The starting design is a 66-residue helical minibinder modelled against the ribonuclease VapC from an Omnitrophica bacterium. Its second helix lies across the target's helices and loops, with its first helix alongside.

Target: MKCFVDSSAWIALADRTDQYHLQASAFLRQLSASDLLHTSNYVLAETITRLRRTAGHHVAVRWAEDCRKSHLLHIHYGDQEVDDAALQIFKKYADQELSFVDCASMALMERLNIERIFAFDEDFRKSGFLLVP

Starting design: MSAEAKFAEFAKELIKINGLDPYNKKDFLSLMAHLRLVYSDDEEFQKLFKEFVKKEGYNEEWIKED

A model of the two together, with the target as the first chain:
Amino acid sequence: MKCFVDSSAWIALADRTDQYHLQASAFLRQLSASDLLHTSNYVLAETITRLRRTAGHHVAVRWAEDCRKSHLLHIHYGDQEVDDAALQIFKKYADQELSFVDCASMALMERLNIERIFAFDEDFRKSGFLLVP
Amino acid sequence: MSAEAKFAEFAKELIKINGLDPYNKKDFLSLMAHLRLVYSDDEEFQKLFKEFVKKEGYNEEWIKED
Repeated sequence: MKCFVDSSAWIALADRTDQYHLQASAFLRQLSASDLLHTSNYVLAETITRLRRTAGHHVAVRWAEDCRKSHLLHIHYGDQEVDDAALQIFKKYADQELSFVDCASMALMERLNIERIFAFDEDFRKSGFLLVP
Repeated sequence: MSAEAKFAEFAKELIKINGLDPYNKKDFLSLMAHLRLVYSDDEEFQKLFKEFVKKEGYNEEWIKED
């Protein structure tokens, strides 16, 4: 199974004080080793930035280094095609609180045929993706 | 099944599926980094990973402290 991981889920995992920390932890303990984890450079940038503010520079650096050392994590770097698609999604959903990073995630999930997103933002559910947990 | 057994089973399956060789330092560090990303409690991760490494006979010296 393929699962795309959003910054809200990464932050919940990395920051013990996050309101979703326990839910995120419980979900990961249910994962199979065959479940492929996907994320993006947009999500990495957002996660590092937010972790610095919420959990401190040391936590953000450690998290960023682990992402780069893990060859098992599938990090997708967007190109102009992804950026263009993300902008179209962003324009389409004017009545929702989706960030541009969220739209880039949706564009990548469509390209990669990924239906499941690990996140704590209900706006993903409204967009037709399977929000997990 | 115990938390130790579940962790070990997960780690062994990751090694198998991804063709990792934890006797190779690069693969060992990749496995460790991945498991740390997906385990939320650093104290629990440190305990489980150290026990796994010791039981499997991998190089414990490659476990670095923060």

The binder's first helix rests on the target loops containing Ala33 and Leu72. On its second helix, Ala33 and Leu37 pack against the target helix around Asp66, to which binder Arg36 forms a salt bridge. All structures and effects described here are computed, and none has been confirmed by experiment. Each variant is built from, and compared with, the best design so far, called the working design.

The first variant is H34Y+V38I. Binder His34 hydrogen-bonds to target Ser70 and packs against Leu72 and Leu73, while binder Val38 touches target Leu28. With both substitutions, binding is expected to increase, and this becomes the working design. Tyr34 gives up the hydrogen bond but reaches target Leu37, and Ile38 stays on Leu28. Larger side chains plausibly fill this leucine-rich patch better, though their contributions cannot be separated.

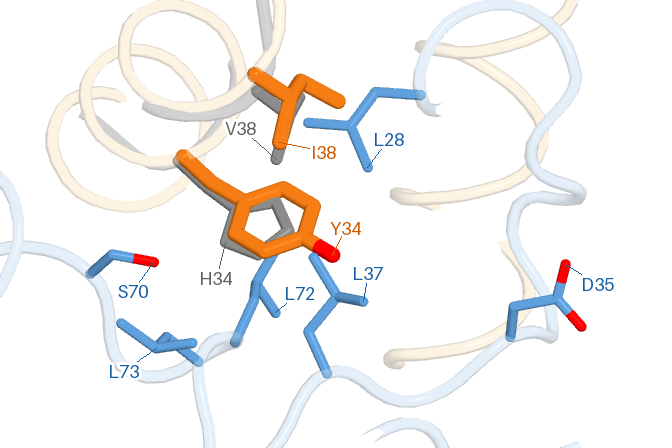
H34Y+V38I near target Leu28, Leu37, Leu72 and Leu73, with old side chains gray, new ones orange and target residues blue. Here and below, any dashes link polar atoms that lie close in one sampled model; some don't hold up in repeat predictions, and the text doesn't count them.

In I17K+S30N+Y39I, binder Ile17 starts on target Ala33 and Ser34, Ser30 hydrogen-bonds to the backbone and side chain of target His71, and Tyr39 rests on target Arg29. Taken together, the substitutions appear to disfavor binding in the model. Lys17 keeps the same partners, Asn30 retains only the backbone hydrogen bond, and Ile39 has no steady contact. The contacts do not establish which change matters.

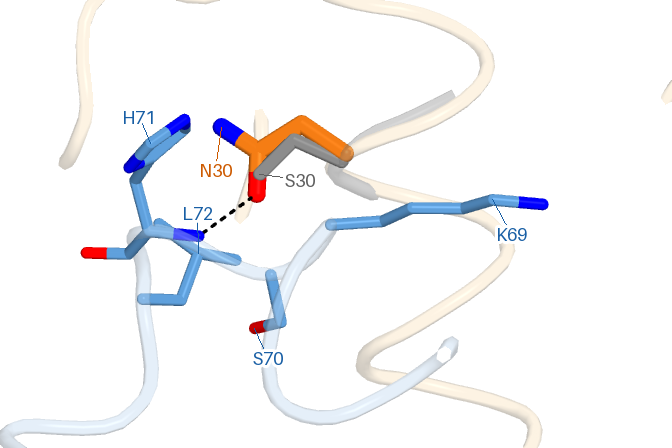
S30N beside target Lys69, Ser70, His71 and Leu72.

F10W+R36K+L37F+Y39V alters binder Phe10, on target Ser32 and Ala33; Arg36, paired with target Asp66; Leu37, on target Trp63, Asp66 and Cys67; and Tyr39, on target Arg29. Its predicted binding is much weaker than the working design's. Yet Trp10 adds a hydrogen bond to the target's Leu31 backbone, Lys36 keeps the salt bridge, and Phe37 also reaches target Trp10. Binder Ala33 loses contact with target Asp66, so the bulkier ring at 37 may be displacing the helix.

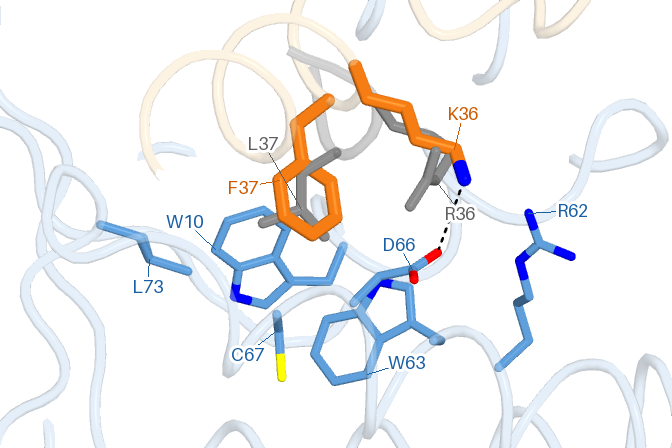
L37F+R36K near target Trp10, Arg62, Trp63, Asp66 and Cys67.

R36M+E44R replaces binder Arg36, which lies between target Asp66 and the like-charged Arg62, and Glu44, which now has no steady partner. The predicted result is a looser binder. Met36 only grazes Asp66, and Arg44 finds no partner either. The lost salt bridge probably outweighs any relief from repulsion by Arg62.

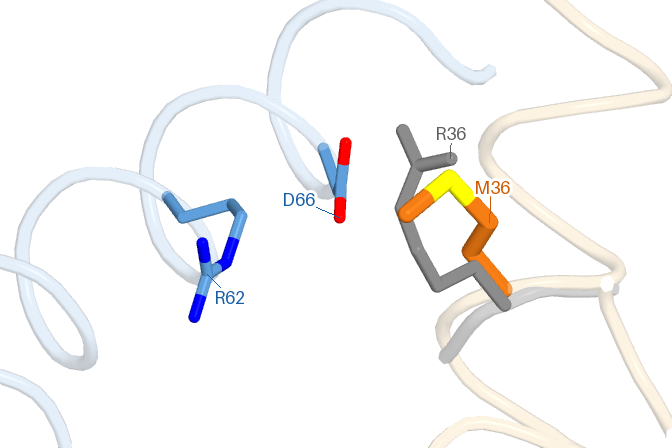
R36M beside target Arg62 and Asp66.

E9K+S30N changes binder Glu9, which has no steady target contact, and Ser30, on target His71. Versus the working design, it is predicted to bind about equally well and is not kept. Lys9 stays clear of the target, while Asn30 holds the His71 backbone and packs against target Ser70. The hydrogen bond to the histidine side chain seems dispensable.

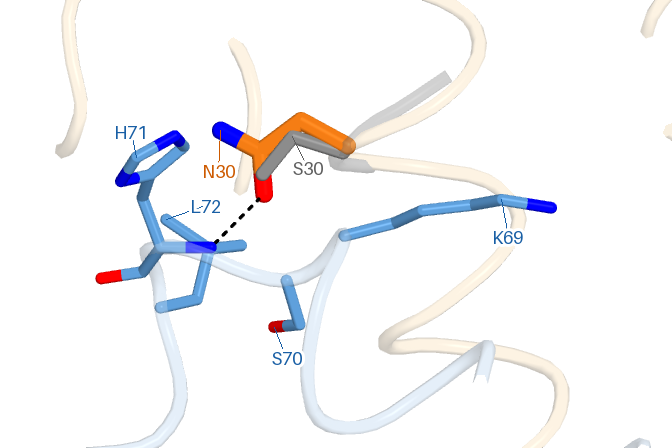
S30N near target Ser70 and His71.

E13I+S30T+Y34K+Y39L involves binder Glu13, which brushes target Ala33; Ser30, on target His71; Tyr34, among the target's leucines; and Tyr39, on target Arg29. Once these are replaced, binding is expected to fall sharply. The model cannot place this binder reliably, so its contacts are unknown. A charged lysine in the leucine patch is one plausible cause.

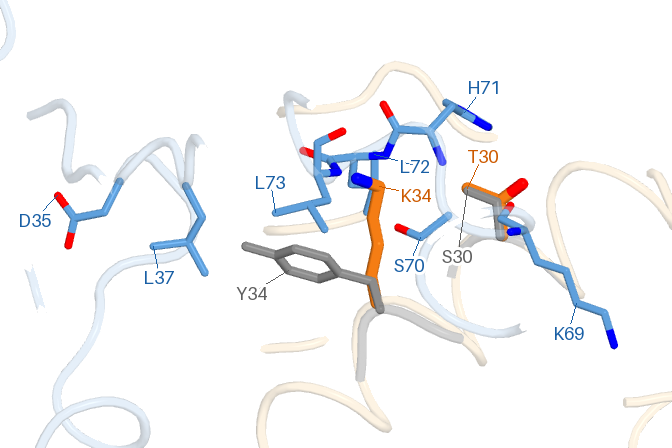
Y34K+S30T laid onto the earlier design's pose, near target Leu37, His71, Leu72 and Leu73.

In L14K+A33E, binder Leu14 begins against target Ala33, and binder Ala33 against target Asp66, Lys69 and Ser70. The pair appears to disfavor binding strongly in the prediction. Lys14 gains hydrogen bonds to the target backbone, but Glu33 brings negative charge close to target Asp66. The Arg36 salt bridge disappears, as does the packing of binder Tyr34 on target Leu73 and binder Leu37 on target Trp63. Repulsion and crowding probably unsettle the second helix.

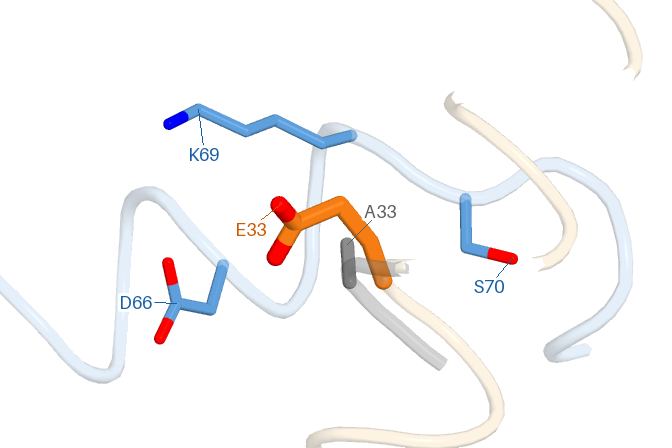
A33E beside target Asp66, Lys69 and Ser70.

I17D+A33D places aspartates where binder Ile17 meets target Ala33 and Ser34, and where binder Ala33 meets the target's Asp66 helix. Here the computed binding is far weaker, and no dependable arrangement of the complex emerges. Acid again faces acid at position 33, a likely liability, although Asp17 may contribute.

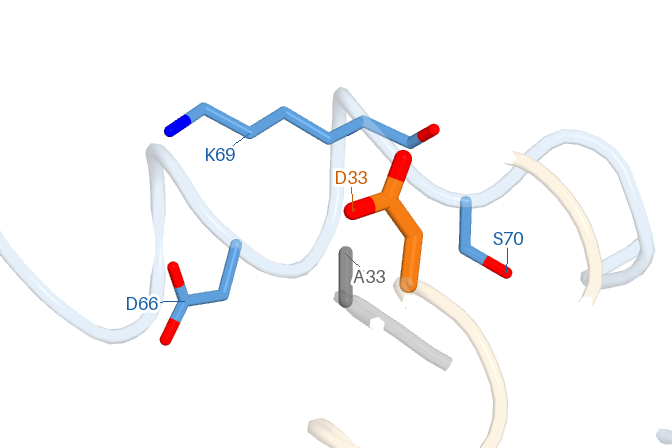
A33D near target Asp66, Lys69 and Ser70.

I17R+A33V+L37F+D42H revisits those two positions, along with binder Leu37, on target Trp63, Asp66 and Cys67, and Asp42, which has no steady contact. The prediction points to a looser binder. Arg17 and Val33 keep their predecessors' partners and His42 finds none, while Phe37 trades target Trp63 for Trp10. A rigid ring may fit this site less well than leucine.

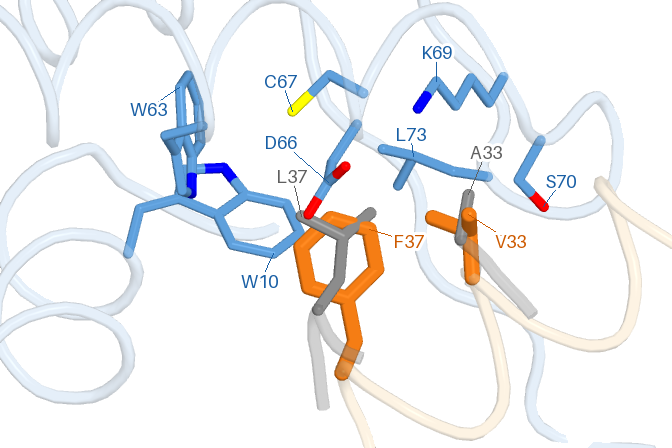
L37F+A33V near target Trp10, Trp63, Asp66, Cys67 and Lys69.

E13D+R36K+L37I+S40N changes binder Glu13, at the edge of target Ala33; the salt-bridging Arg36; Leu37, on the target's Trp63 site; and Ser40, hydrogen-bonded to the target's Leu13 backbone. Against the working design, it is predicted to be the weaker binder. Lys36 preserves the bridge, but Asn40 makes only glancing contacts and Ile37 exchanges target Trp63 for Trp10. Shape may matter at 37 as well as hydrophobicity.

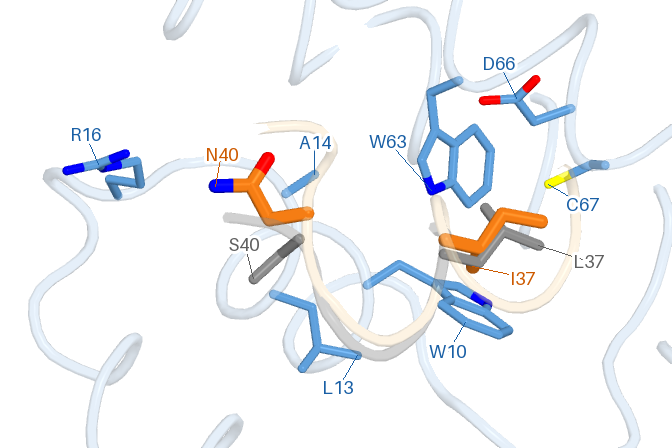
L37I+S40N near target Trp10, Leu13, Trp63, Asp66 and Cys67.

L14F+Y34W+L37A+D41N replaces binder Leu14, on target Ala33; Tyr34, in the leucine patch; Leu37, on target Trp63 and Cys67; and Asp41, which lacks a steady partner. Binding is then expected to decrease greatly, and the binder's placement becomes uncertain. Alanine would leave the site at 37 underfilled, while the larger rings could crowd their surroundings.

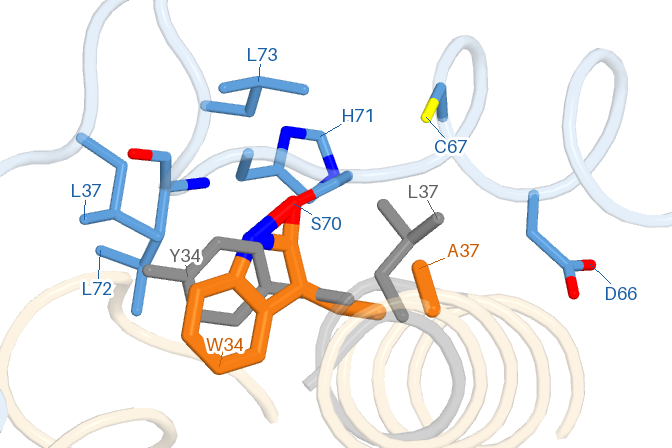
Y34W+L37A near target Leu37, Asp66, Cys67, Leu72 and Leu73.

A33Y+L37E+Y39Q+S40N alters binder Ala33 and Leu37, both against the target's Asp66 helix, plus Tyr39 and Ser40, on target Arg29 and Leu13 respectively. As a set, these are predicted to disfavor binding heavily, and the model settles on no trustworthy complex. Tyrosine probably lacks room at 33, and glutamate at 37 would bury a charge beside target Asp66.

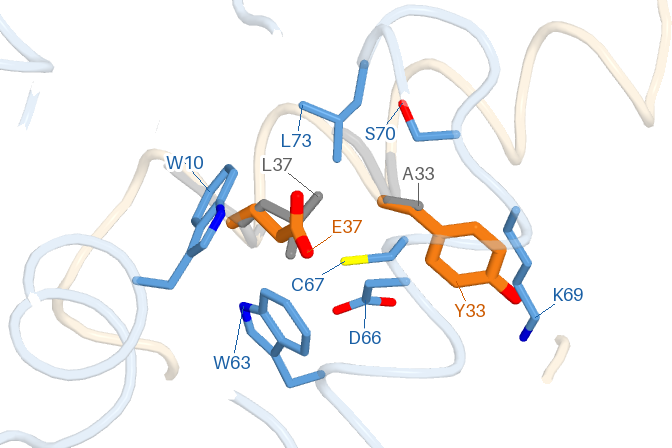
L37E+A33Y laid onto the earlier design's pose, near target Trp63, Asp66, Cys67 and Lys69.

E13D+L14R+S30P+R36K changes binder Glu13 and Leu14, by target Ala33; Ser30, on target His71; and Arg36, paired with target Asp66. Its modelled binding is much weaker, again without a reliable position for the binder. Proline could distort the second helix and cannot donate a hydrogen bond, while arginine at 14 puts a charge where leucine was packed.

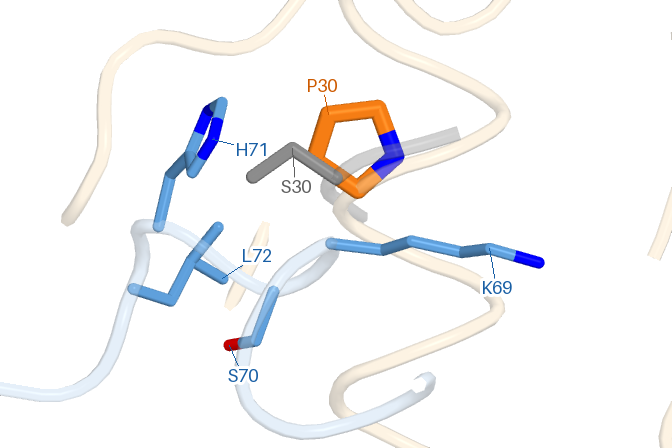
S30P beside target Lys69, Ser70, His71 and Leu72.

I38L+S40W replaces binder Ile38, on target Leu28, and Ser40, bonded to the target's Leu13 backbone. The expected result is a binder on par with the working design, which stays in place. Leu38 keeps its partner, and Trp40 spreads over target Leu13, Ala14, Val59, Arg62 and Trp63. The contacts do not explain why this added packing brings no predicted gain.

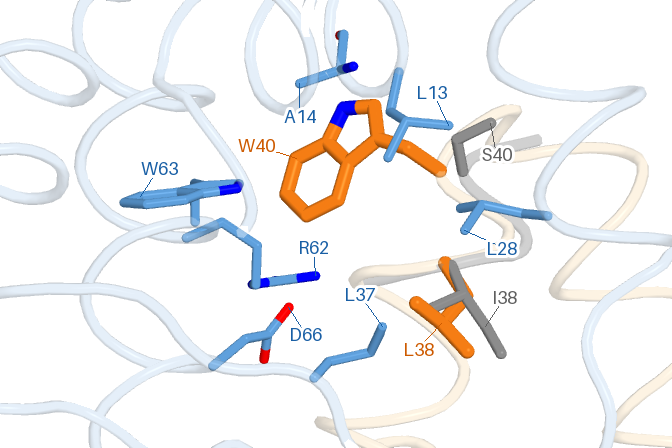
S40W+I38L near target Leu13, Ala14, Leu28, Arg62 and Trp63.

M32K+Y39I+S40G+D42E changes binder Tyr39 and Ser40, on target Arg29 and Leu13, together with Met32 and Asp42, neither in steady contact. This variant is predicted to be the stronger binder and becomes the working design. Lys32 stays off the target, and Ile39 and Gly40 touch it only lightly. However, Glu42 forms a salt bridge with target Arg62, and binder Asp41 and Glu43 pair with target Arg16. Glycine's flexibility and glutamate's reach may together bring this acidic stretch to the arginines.

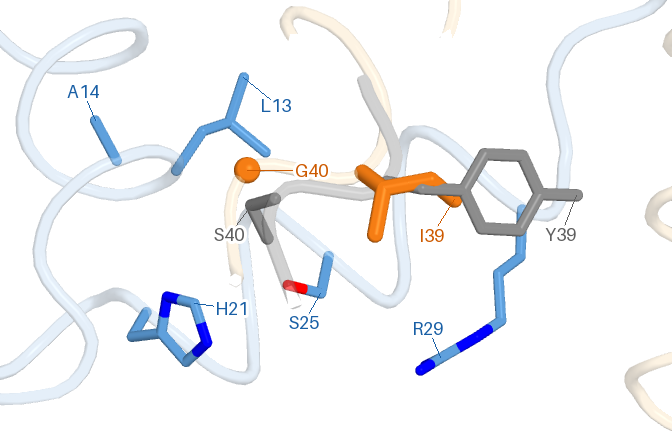
S40G+Y39I near target Leu13, Ala14, His21, Ser25 and Arg29.

In I17K+S30N+D66N, binder Ile17 starts on target Ala33 and Ser34, and Ser30 bonds to the backbone of target Lys69 and His71. The binder's terminal Asp66 lies near the like-charged target Glu65. With these substitutions, binding is expected to increase, and the variant is carried forward. Lys17 keeps its partners, Asn30 holds the His71 backbone, and Asn66 retains a backbone hydrogen bond to target Lys69 without the repulsion. That relief may explain the gain, but I17K+S30N appeared earlier in a weaker variant on another background, and nothing isolates D66N.

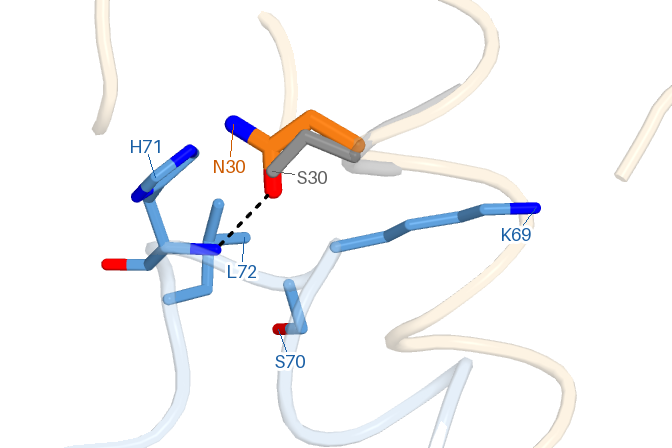
S30N near target Lys69, Ser70 and His71.

E13M+L14Y changes binder Glu13, which grazes target Ala33, and Leu14, which packs against it. Together they appear to disfavor binding strongly in the model. Met13 remains peripheral, but Tyr14 shifts to target His71, and binder Phe10 and Lys17 both lose target Ala33. The larger ring probably pushes the first helix off that loop.

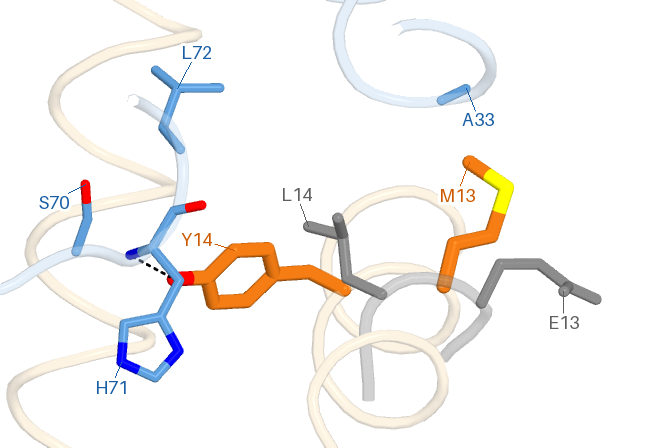
L14Y+E13M near target Ala33, Ser70, His71 and Leu72.

L20H+I38V replaces binder Leu20, lightly touching target Leu72, and Ile38, on target Leu28. Its predicted binding is far weaker than the working design's. His20 packs on Leu72 and Val38 stays on Leu28, but binder Asn30 loses its hydrogen bond to the target's His71 backbone. Valine may underfill its site, though these modest changes do not fully explain so large a drop.

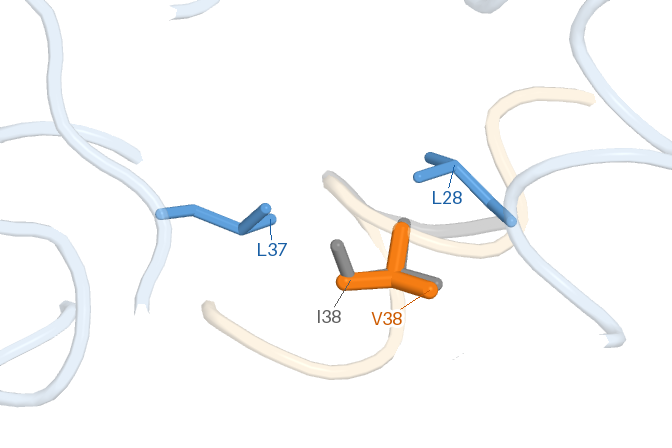
I38V beside target Leu28 and Leu37.

The best design overall carries I17K+S30N+M32K+H34Y+V38I+Y39I+S40G+D42E+D66N. It is predicted to bind far better than the starting design, with a confidently modelled interface.

Final design: MSAEAKFAEFAKELIKKNGLDPYNKKDFLNLKAYLRLIIGDEEEFQKLFKEFVKKEGYNEEWIKEN

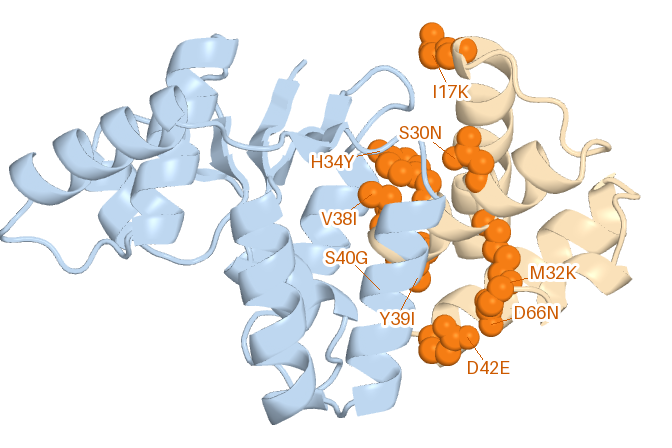
The final complex, with the target pale blue, the binder pale orange and side chains that differ from the start as orange spheres.

Against this target, the predictions favor an interface carried by the binder's second helix: a small alanine at 33, tyrosine at 34 on target Leu72 and Leu73, leucine at 37 on target Trp63 and Cys67, and isoleucine or leucine at 38 on target Leu28. Serine or asparagine at 30 holds the target's His71 backbone, while binder Phe10 and Leu14 seat the first helix on target Ala33.

Around this core, they favor complementary charges: arginine at 36 for target Asp66, acidic residues at 41 and 42 for target Arg16 and Arg62, and a neutral side chain at 66 near target Glu65. They argue against acids or bulk at 33, charged or aromatic replacements at 14, lysine at 34, proline at 30, and the tested departures from leucine at 37. Because substitutions always came in groups, these preferences remain inferences about individual positions.